Designing a minibinder against very short patch repair endonuclease

The target was very short patch repair endonuclease from the PVC group, possibly a single domain of it.

Target sequence: MPCEDPAQRSRIMAAVRSRDTAPELLVAGCLRRAGVRYRRDVARLPGRPDFLLIDAGIALFVHGCFWHGHDCARGARVPKRNRGYWQAKVARNRARDRRVARELRDLGYSVWTLWECRLKQGLPTRLLKEVELRTG

Starting binder: NEYEEPNEDLTEDEIYIYRFLKNVQRRIQDRLYYAMNYGDEEEYSMSQEEMQFYFYLLDQIERYLFGDDQ

Structure prediction before any mutation:
Amino acid sequence: MPCEDPAQRSRIMAAVRSRDTAPELLVAGCLRRAGVRYRRDVARLPGRPDFLLIDAGIALFVHGCFWHGHDCARGARVPKRNRGYWQAKVARNRARDRRVARELRDLGYSVWTLWECRLKQGLPTRLLKEVELRTG
Amino acid sequence: NEYEEPNEDLTEDEIYIYRFLKNVQRRIQDRLYYAMNYGDEEEYSMSQEEMQFYFYLLDQIERYLFGDDQ
Repeated sequence: MPCEDPAQRSRIMAAVRSRDTAPELLVAGCLRRAGVRYRRDVARLPGRPDFLLIDAGIALFVHGCFWHGHDCARGARVPKRNRGYWQAKVARNRARDRRVARELRDLGYSVWTLWECRLKQGLPTRLLKEVELRTG
Repeated sequence: NEYEEPNEDLTEDEIYIYRFLKNVQRRIQDRLYYAMNYGDEEEYSMSQEEMQFYFYLLDQIERYLFGDDQ
């Protein structure tokens, strides 16, 4: 189905082009501005967190909304072709995400998911409060 | 960046490859999002079979770098 509104199509294409900056770089910038030390791509931990906030013991995952099945406009839709394949793929990712979070919590980490659709709003206030509590 | 601690688990080349593949995956996600939400799936030129193979390659490289976690 073609776009019904040229202005809407233009906004969508602009949003696609604006994704030249990786979401992880946006998160890193926010952490720097907040003065929070971190390590990226922590392969030794379950799930390979995109960020470990070292002093607070918080594991952060930056999740693509489609790949991880976020209940939002980007993640709620399933491709029309090969729906069974995509539904199974997303379901496996969601199950893995739950298992990983449990494993990390068993190791003493707090676990947070940062959805790509929300990143332009900055880091969640509750996350920053938790950092403060855990390091204060 | 004085706030980013060095990666302890991956070499510089491994980090580059991993982040490159994550960015490719993200660009495919964005193209699929556009096609699914606006009914232009035919406009997206990559065939479904090619996408599945590409994602298979991404899965294999992740297993190589980080071990099997399926």

All structures and binding outcomes described here were computed by a prediction model, not measured.

The first mutant carried p.Gln25Ile in the binder's first helix, and predicted binding was reduced relative to the starting design, which remained the baseline. Gln25 had rested against target Trp67, whereas the mutant could not be placed reliably on the target. Isoleucine branches close to the backbone and may have fitted there less easily than flexible glutamine.

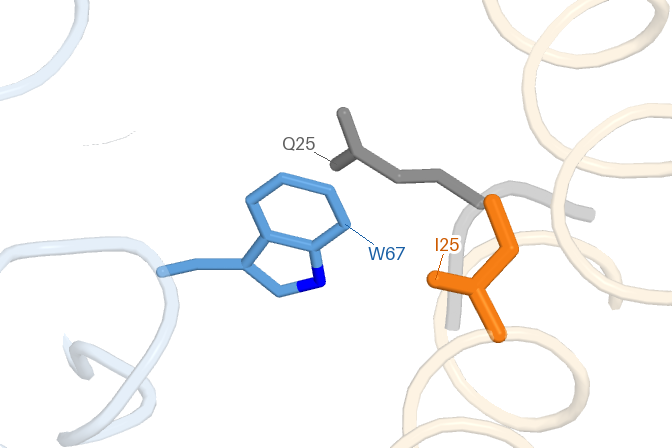
The p.Gln25Ile site with target Trp67, showing the old side chain in gray, the new one in orange and the target in blue. Dashes in these pictures mark polar contacts in a single prediction; a bond that most other predictions lack is treated as absent in the text.

The second mutant combined p.Asn1Leu, p.Tyr3Trp, p.Glu8Ala and p.Gly39Asn, all in loops. Predicted binding was greatly reduced, and no dependable complex emerged. Binder Asn1 had hydrogen-bonded to target Tyr38, while binder Tyr3 had lain across target Arg32 and Gly35 through Tyr38. The other replaced residues had no stable contacts, so disturbance of the N-terminal tip was a plausible cause.

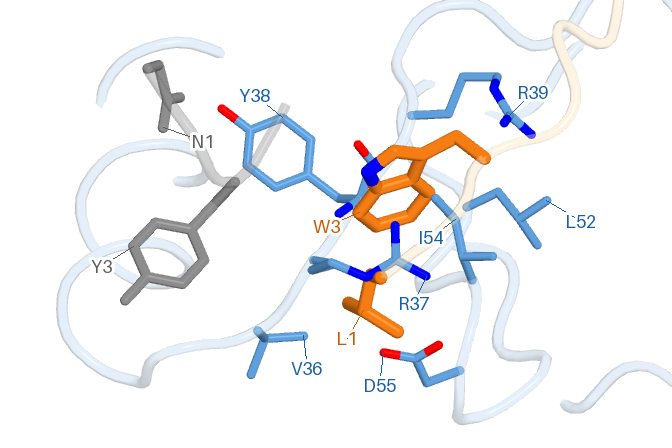
The p.Tyr3Trp and p.Asn1Leu sites near target Val36 through Arg39.

With p.Leu10Phe, p.Tyr38Gln and p.Asp59His, predicted binding was again sharply reduced, leaving the binder's position uncertain. Its loop residue Leu10 had touched target Ala43, and Asp59 in its second helix had formed a salt bridge with target Lys89. Binder Tyr38 had no regular partner. Either the added bulk or the lost negative charge could have mattered.

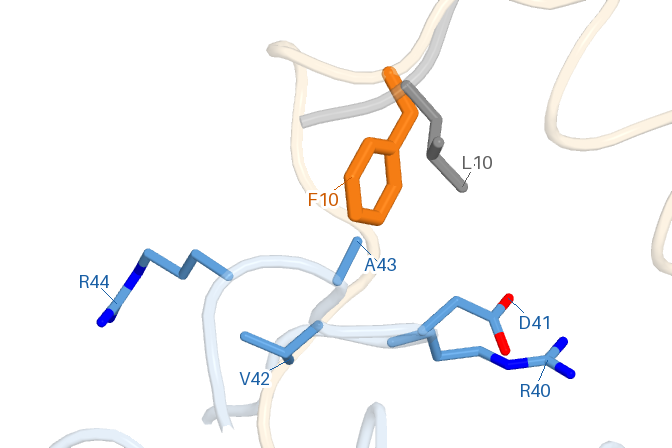
The p.Leu10Phe site beside target Arg40 through Arg44.

The next replacement, p.Glu4Val, reduced predicted binding. In the binder's N-terminal loop, Glu4 had hydrogen-bonded to target Tyr38 and leaned on target Arg40. The mutant gave no trustworthy complex to inspect, but valine can neither hydrogen-bond through its side chain nor complement an arginine's charge, which may explain the loss.

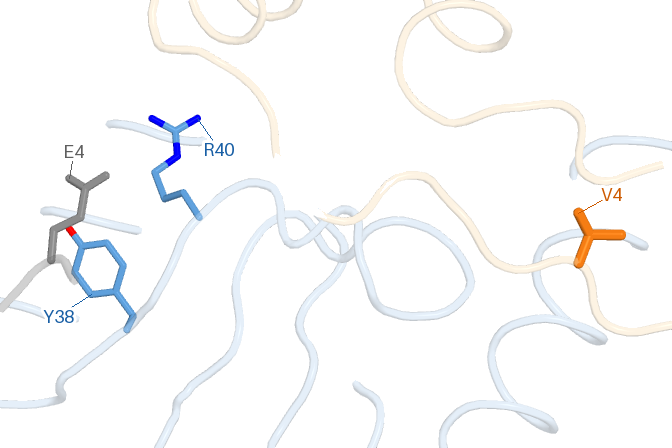
The p.Glu4Val site with target Tyr38 and Arg40.

Combining p.Glu4Met, p.Arg26Thr and p.Gln29Val greatly reduced predicted binding and left the docking unresolved. Besides the loop glutamate, this mutant removed polar groups from the first helix. There Arg26 had formed salt bridges with target Glu24 and Glu116, and Gln29 had hydrogen-bonded to target Glu116 and the backbone of target Phe66. The shorter side chains probably could not reproduce these contacts, although their separate effects were unknown.

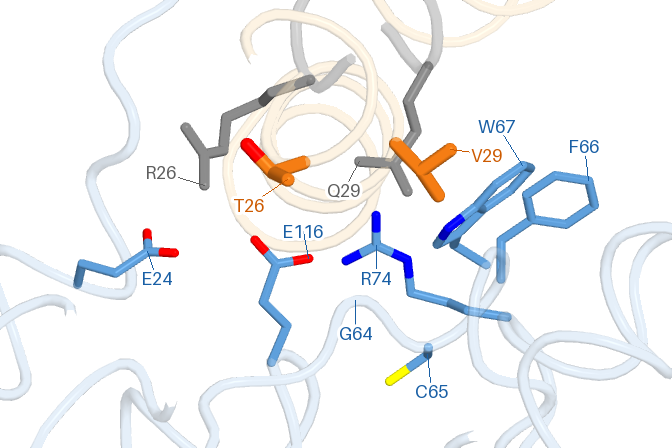
The p.Gln29Val and p.Arg26Thr sites with target Glu24, Phe66, Trp67 and Glu116.

For p.Lys22Glu, p.Gln29Trp and p.Leu32Ala, all in the first helix, predicted binding was strongly reduced, with no credible bound arrangement. Binder Lys22 had paired with target Glu24 and Asp50, so a glutamate there would be expected to meet repulsion. Tryptophan also exchanged the hydrogen-bonding amide of Gln29 for a large ring, while Leu32 had only grazed target Phe66.

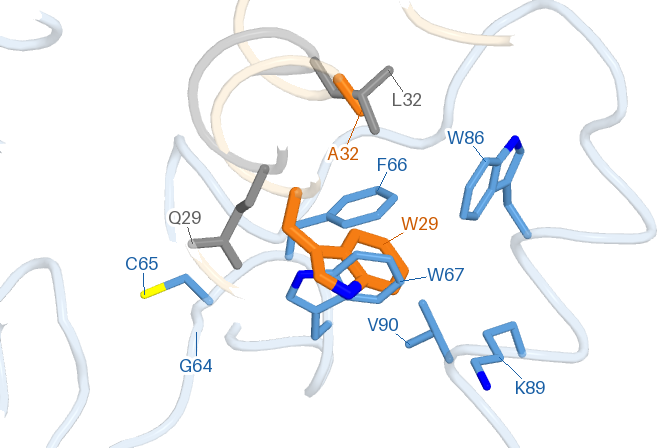
The p.Gln29Trp and p.Leu32Ala sites near target Phe66, Trp67 and Trp86.

Another mutant carried p.Glu8Lys, p.Gln29His, p.Tyr33Val and p.Asp59Glu. Its predicted binding was greatly reduced, and its placement was unreliable. It altered the hydrogen-bonding Gln29 and removed the Tyr33 ring that had rested on target Arg74. It also lengthened the acidic partner of target Lys89 and reversed a loop charge that had no lasting contact. No single cause could be separated out.

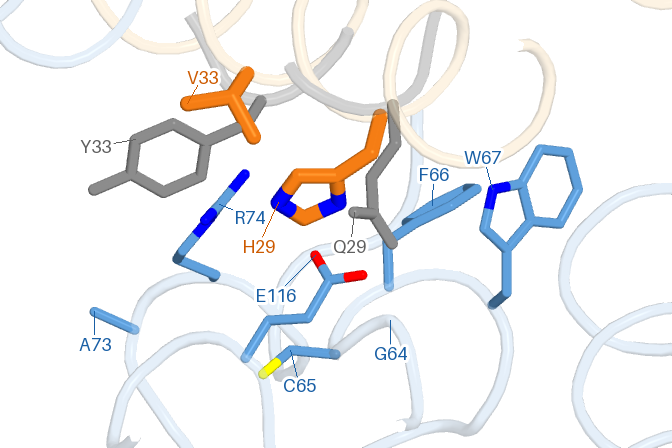
The p.Gln29His and p.Tyr33Val sites with target Phe66, Arg74 and Glu116.

The replacement p.Phe55Ala, in the second helix, improved predicted binding and became the baseline. Phenylalanine had lain against target Trp67 and Trp86, whereas alanine touched only Trp67, and the binder shifted. Binder Gln48 gained packing and a hydrogen bond at target Arg81, and the backbone of binder Gln70 bonded to target Arg96. Meanwhile binder Met36 left target Phe66, and binder Glu41 lost its hydrogen bond to target Lys80. The smaller, helix-friendly residue may have allowed a better overall seating.

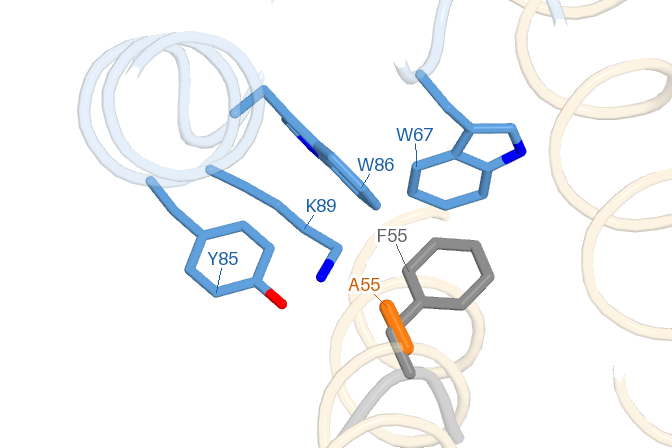
The p.Phe55Ala site with target Trp67, Tyr85, Trp86 and Lys89.

On this baseline, p.Asn1Tyr, p.Gln25Met, p.Arg26His and p.Gln70Trp left predicted binding essentially unchanged, and they were not kept. Binder position 1 lost its hydrogen bond to target Tyr38, and Met25 touched target Phe66 in place of Trp67. Binder His26 still met target Pro23 and Glu116 but lacked arginine's salt bridges, while Trp70 settled against target Gly47 and Arg96. As the binder moved, its Arg19 paired with target Glu24 and its Tyr3 lost some packing. Gains and losses apparently balanced.

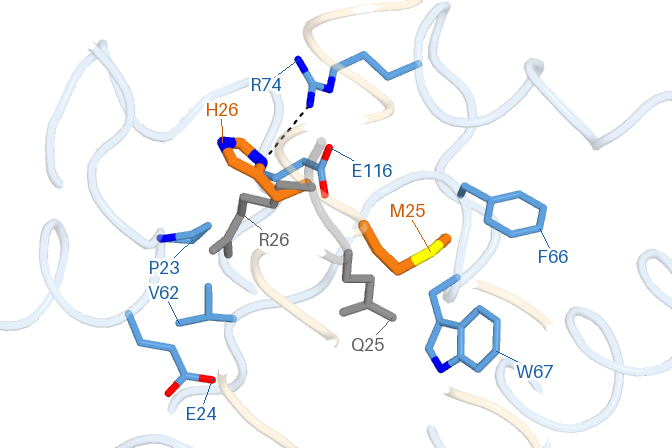
The p.Arg26His and p.Gln25Met sites with target Pro23, Phe66, Trp67 and Glu116.

Together, p.Tyr3His, p.Phe20Val and p.Tyr33Trp greatly reduced predicted binding, and no convincing complex formed. Binder Phe20 had made no consistent contact, which directed suspicion toward the tyrosines. Histidine may have covered the target patch around Val36 poorly, or tryptophan may have been too large beside target Arg74.

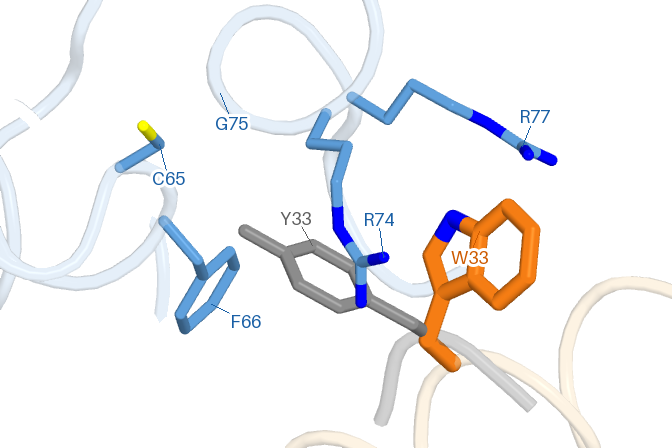
The p.Tyr33Trp site near target Phe66, Arg74 and Arg77.

The mutant with p.Glu8Tyr, p.Arg19Asp and p.Tyr33Met showed severely reduced predicted binding and no well-defined placement. Binder Arg19, in the first helix, had formed a salt bridge with target Asp41 despite lying near the like charge of target Arg40. Aspartate might have relieved that repulsion only to create another with Asp41. Loss of the Tyr33 ring could also have contributed, whereas Glu8 had merely brushed target Arg39.

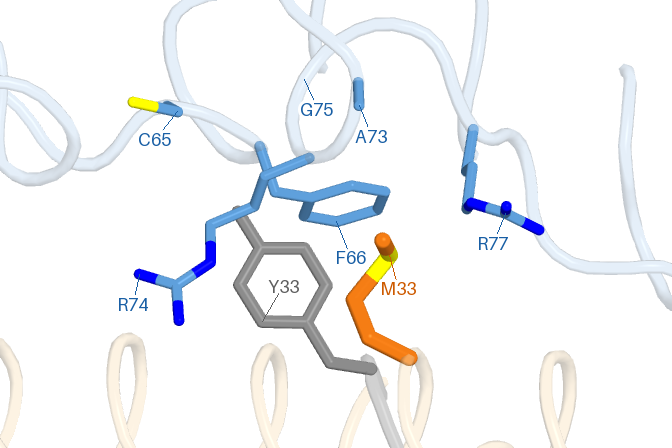
The p.Tyr33Met site with target Phe66, Arg74 and Arg77.

Next came p.Tyr3Met, p.Arg26Glu and p.Asn37Tyr, for which predicted binding was greatly reduced and the complex was uncertain. Glutamate at binder position 26 would have faced target Glu24 and Glu116, a likely charge conflict. The mutant also gave up the broadly packed Tyr3 ring and the first-helix Asn37, which had hydrogen-bonded to target Arg77.

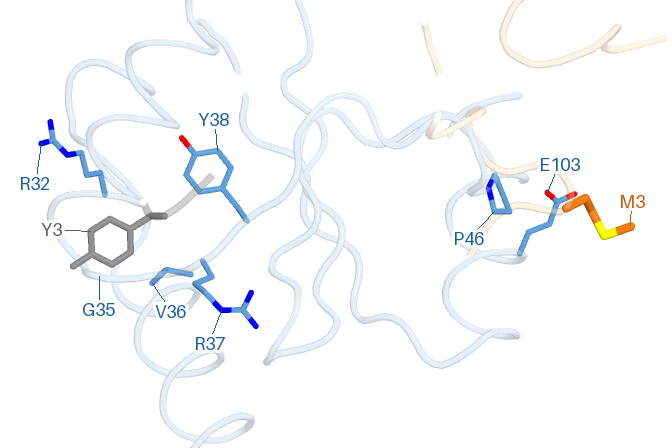
The p.Tyr3Met site beside target Arg32 and Gly35 through Tyr38.

On its own, p.Pro6Leu sharply reduced predicted binding, and the binder could no longer be positioned with confidence. This loop proline had bonded to target Arg39 through its backbone, which leucine could in principle also do, so the contacts did not explain the result. Proline's rigidity may have held the loop in a suitable shape.

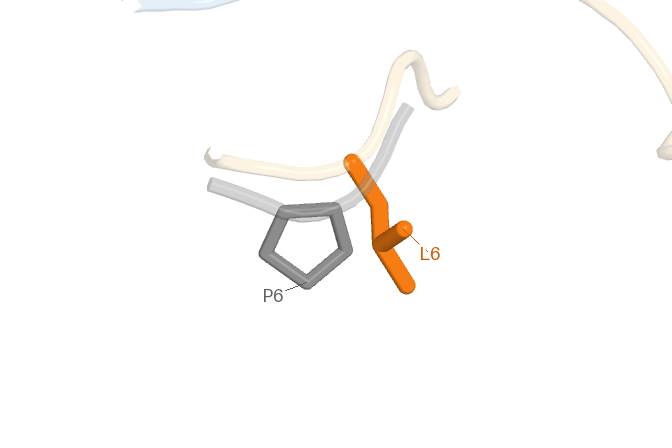
The p.Pro6Leu site in the binder.

With p.Tyr3Gly, predicted binding was greatly reduced. Glycine retained the main-chain hydrogen bond to target Tyr38 but lost the packing against target Arg32 and Gly35 through Tyr38. Binder Asn1 and Glu4 also lost their hydrogen bonds to that tyrosine. This single replacement isolated the importance of Tyr3, whose side chain probably both covered the target surface and steadied the neighboring loop.

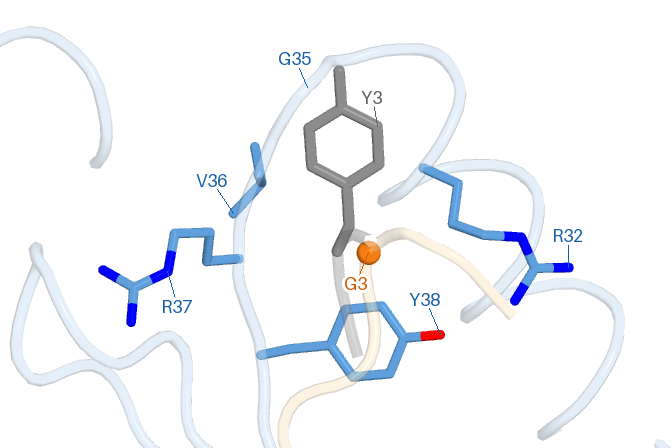
The p.Tyr3Gly site with target Arg32 and Gly35 through Tyr38.

The set p.Glu4Lys, p.Tyr16Asn and p.Tyr56Arg strongly reduced predicted binding and yielded no reliable structure for the complex. Binder Tyr16 had lacked a stable partner, and Tyr56 had only skimmed target Tyr85. Lysine at position 4 would have put a positive charge beside target Arg40, a plausible penalty at a site already sensitive to valine.

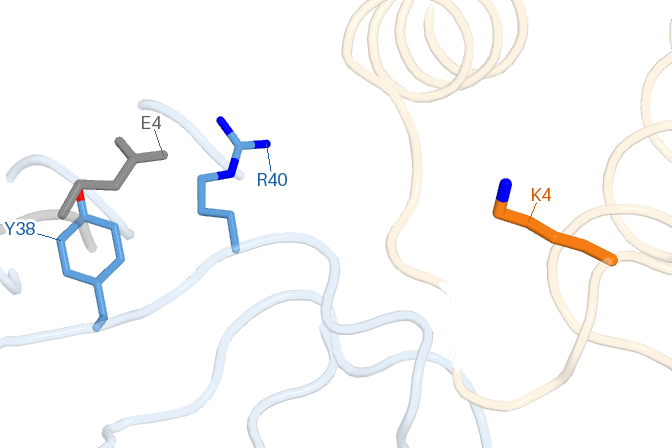
The p.Glu4Lys site with target Tyr38 and Arg40.

The first-helix replacements p.Tyr18Arg, p.Val24Glu, p.Arg26Tyr and p.Asn37Phe improved predicted binding, and all joined Ala55 in the baseline. Where binder Tyr18 had simply lain against target Asp41 and Arg48, arginine formed salt bridges with target Asp41 and Asp50. Binder Tyr26 exchanged arginine's salt bridges for a hydrogen bond to target Glu24 and wider packing that reached target Arg19 and Gly64. Binder Phe37 gave up the hydrogen bond to target Arg77 and met target Cys3 and Ile12, while binder Glu24 made no persistent contact. Better charge matching and broader packing may both have helped, but no replacement was tested alone.

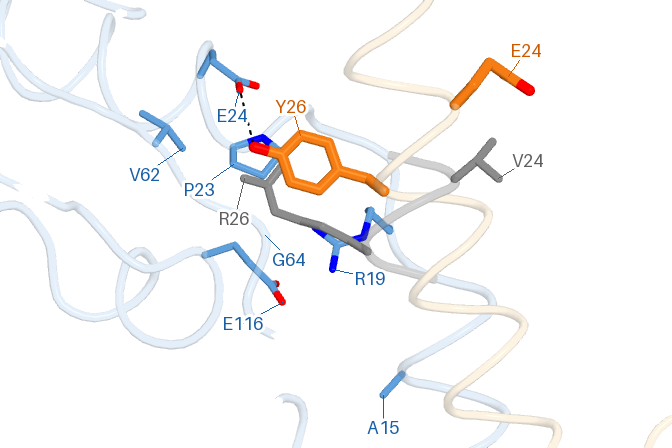
The p.Arg26Tyr and p.Val24Glu sites with target Arg19, Pro23, Glu24 and Glu116.

When p.Glu4Ala, p.Lys22Arg and p.Ile28Leu were added, predicted binding was greatly reduced and the docking became doubtful. Binder Lys22 had engaged target Glu24, Asp50 and the Val62 backbone, an arrangement that arginine's broader tip might not fit. Binder Ile28 had touched target Trp67. These conservative exchanges came with another removal of Glu4, however, so neither could be blamed individually.

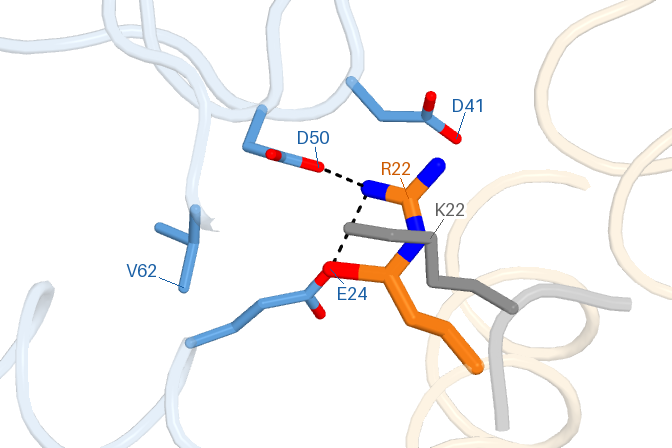
The p.Lys22Arg site among target Glu24, Asp41, Asp50 and Val62.

A mutant bearing p.Asp9Met, p.Tyr26Ile, p.Gln29His and p.Asp69Met had much reduced predicted binding, without a dependable bound structure. The binder's loop residues Asp9 and Asp69 had formed salt bridges with target Arg44 and Arg48, respectively, which methionine cannot make. The broad Tyr26 ring was also removed, as was Gln29, which had bonded to target Glu116 and the target backbone at Cys65 and Phe66. Any of these losses could have contributed.

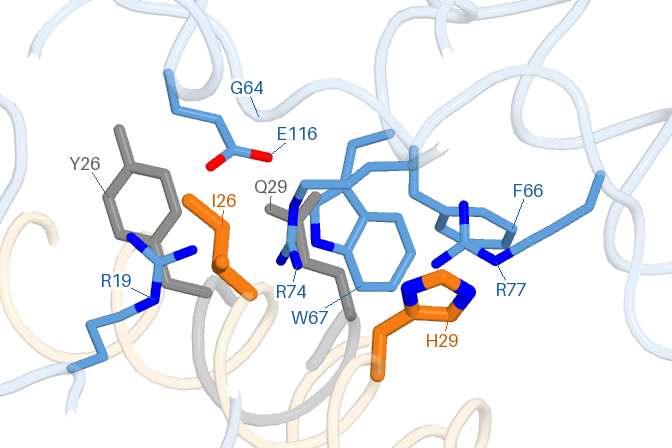
The p.Gln29His and p.Tyr26Ile sites near target Gly64, Phe66, Trp67 and Glu116.

With p.Leu21Phe, p.Gln48Glu and p.Phe66Gln, predicted binding was improved, and this mutant became the baseline. In the second helix, Gln48 had rested against target Arg81, whereas glutamate formed a salt bridge with it and hydrogen-bonded to target Asn82. Binder position 66 traded a backbone bond to target Arg48 for packing against target Arg96, and position 21 remained without a steady partner. The binder shifted, bringing its Lys22 to target Asp41 and its Leu32 to target Trp67, while its Arg18 lost the bridge to target Asp50. The new charge pair at Glu48 was a plausible contributor, though it was not isolated.

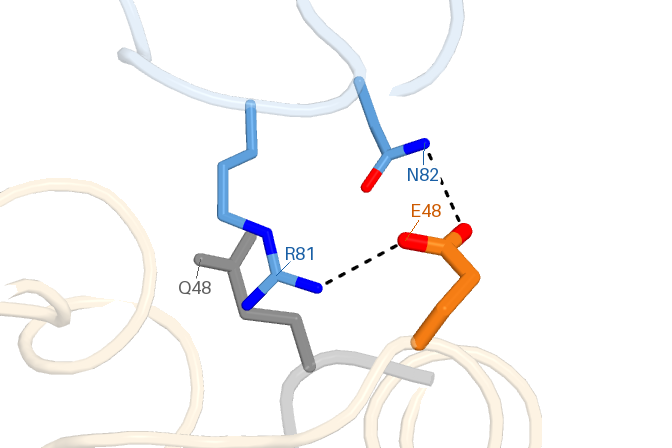
The p.Gln48Glu site with target Arg81 and Asn82.

This mutant was the best design overall, with predicted binding greatly improved over the start and a confidently modelled interface. It carried p.Tyr18Arg, p.Leu21Phe, p.Val24Glu, p.Arg26Tyr, p.Asn37Phe, p.Gln48Glu, p.Phe55Ala and p.Phe66Gln.

Final binder: NEYEEPNEDLTEDEIYIRRFFKNEQYRIQDRLYYAMFYGDEEEYSMSEEEMQFYAYLLDQIERYLQGDDQ

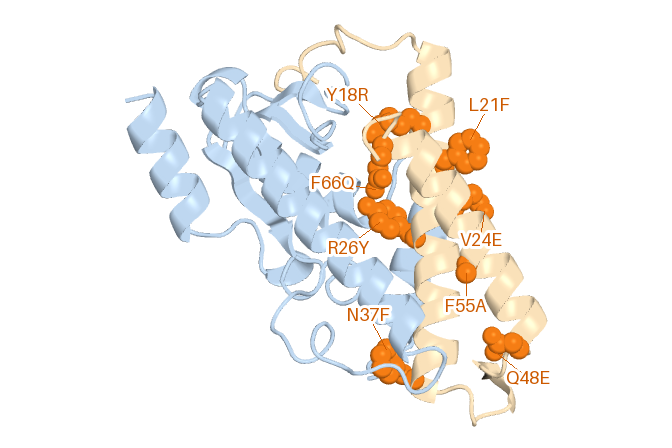
The whole final complex, with the target in pale blue, the binder in pale orange and the side chains that differ from the start as orange spheres.

The predictions favored a binder whose N-terminal loop ran along target Arg37 through Arg44, with tyrosine at position 3, glutamate at 4 and proline at 6. Single replacements supported each of these, and also favored glutamine over isoleucine at binder position 25 and small alanine over phenylalanine at 55, near the target's tryptophans.

The remaining preferences came from combined replacements and were less certain. The predictions favored basic Arg18, Arg19 and Lys22 on the binder, facing the acidic target patch of Glu24, Asp41 and Asp50, and acidic Glu48 and Asp69, facing target Arg81 and Arg96. Along the binder's first helix they favored tyrosine at 26 beside target Pro23, glutamine at 29 beside target Trp67, and aromatic Tyr33 and Phe37, which in the final model both met target Phe66 and Arg77. They argued against stripping the loop of its ring, acid or proline, placing acidic residues opposite the target's acidic patch, and exchanging Gln29 for a branched or aromatic side chain.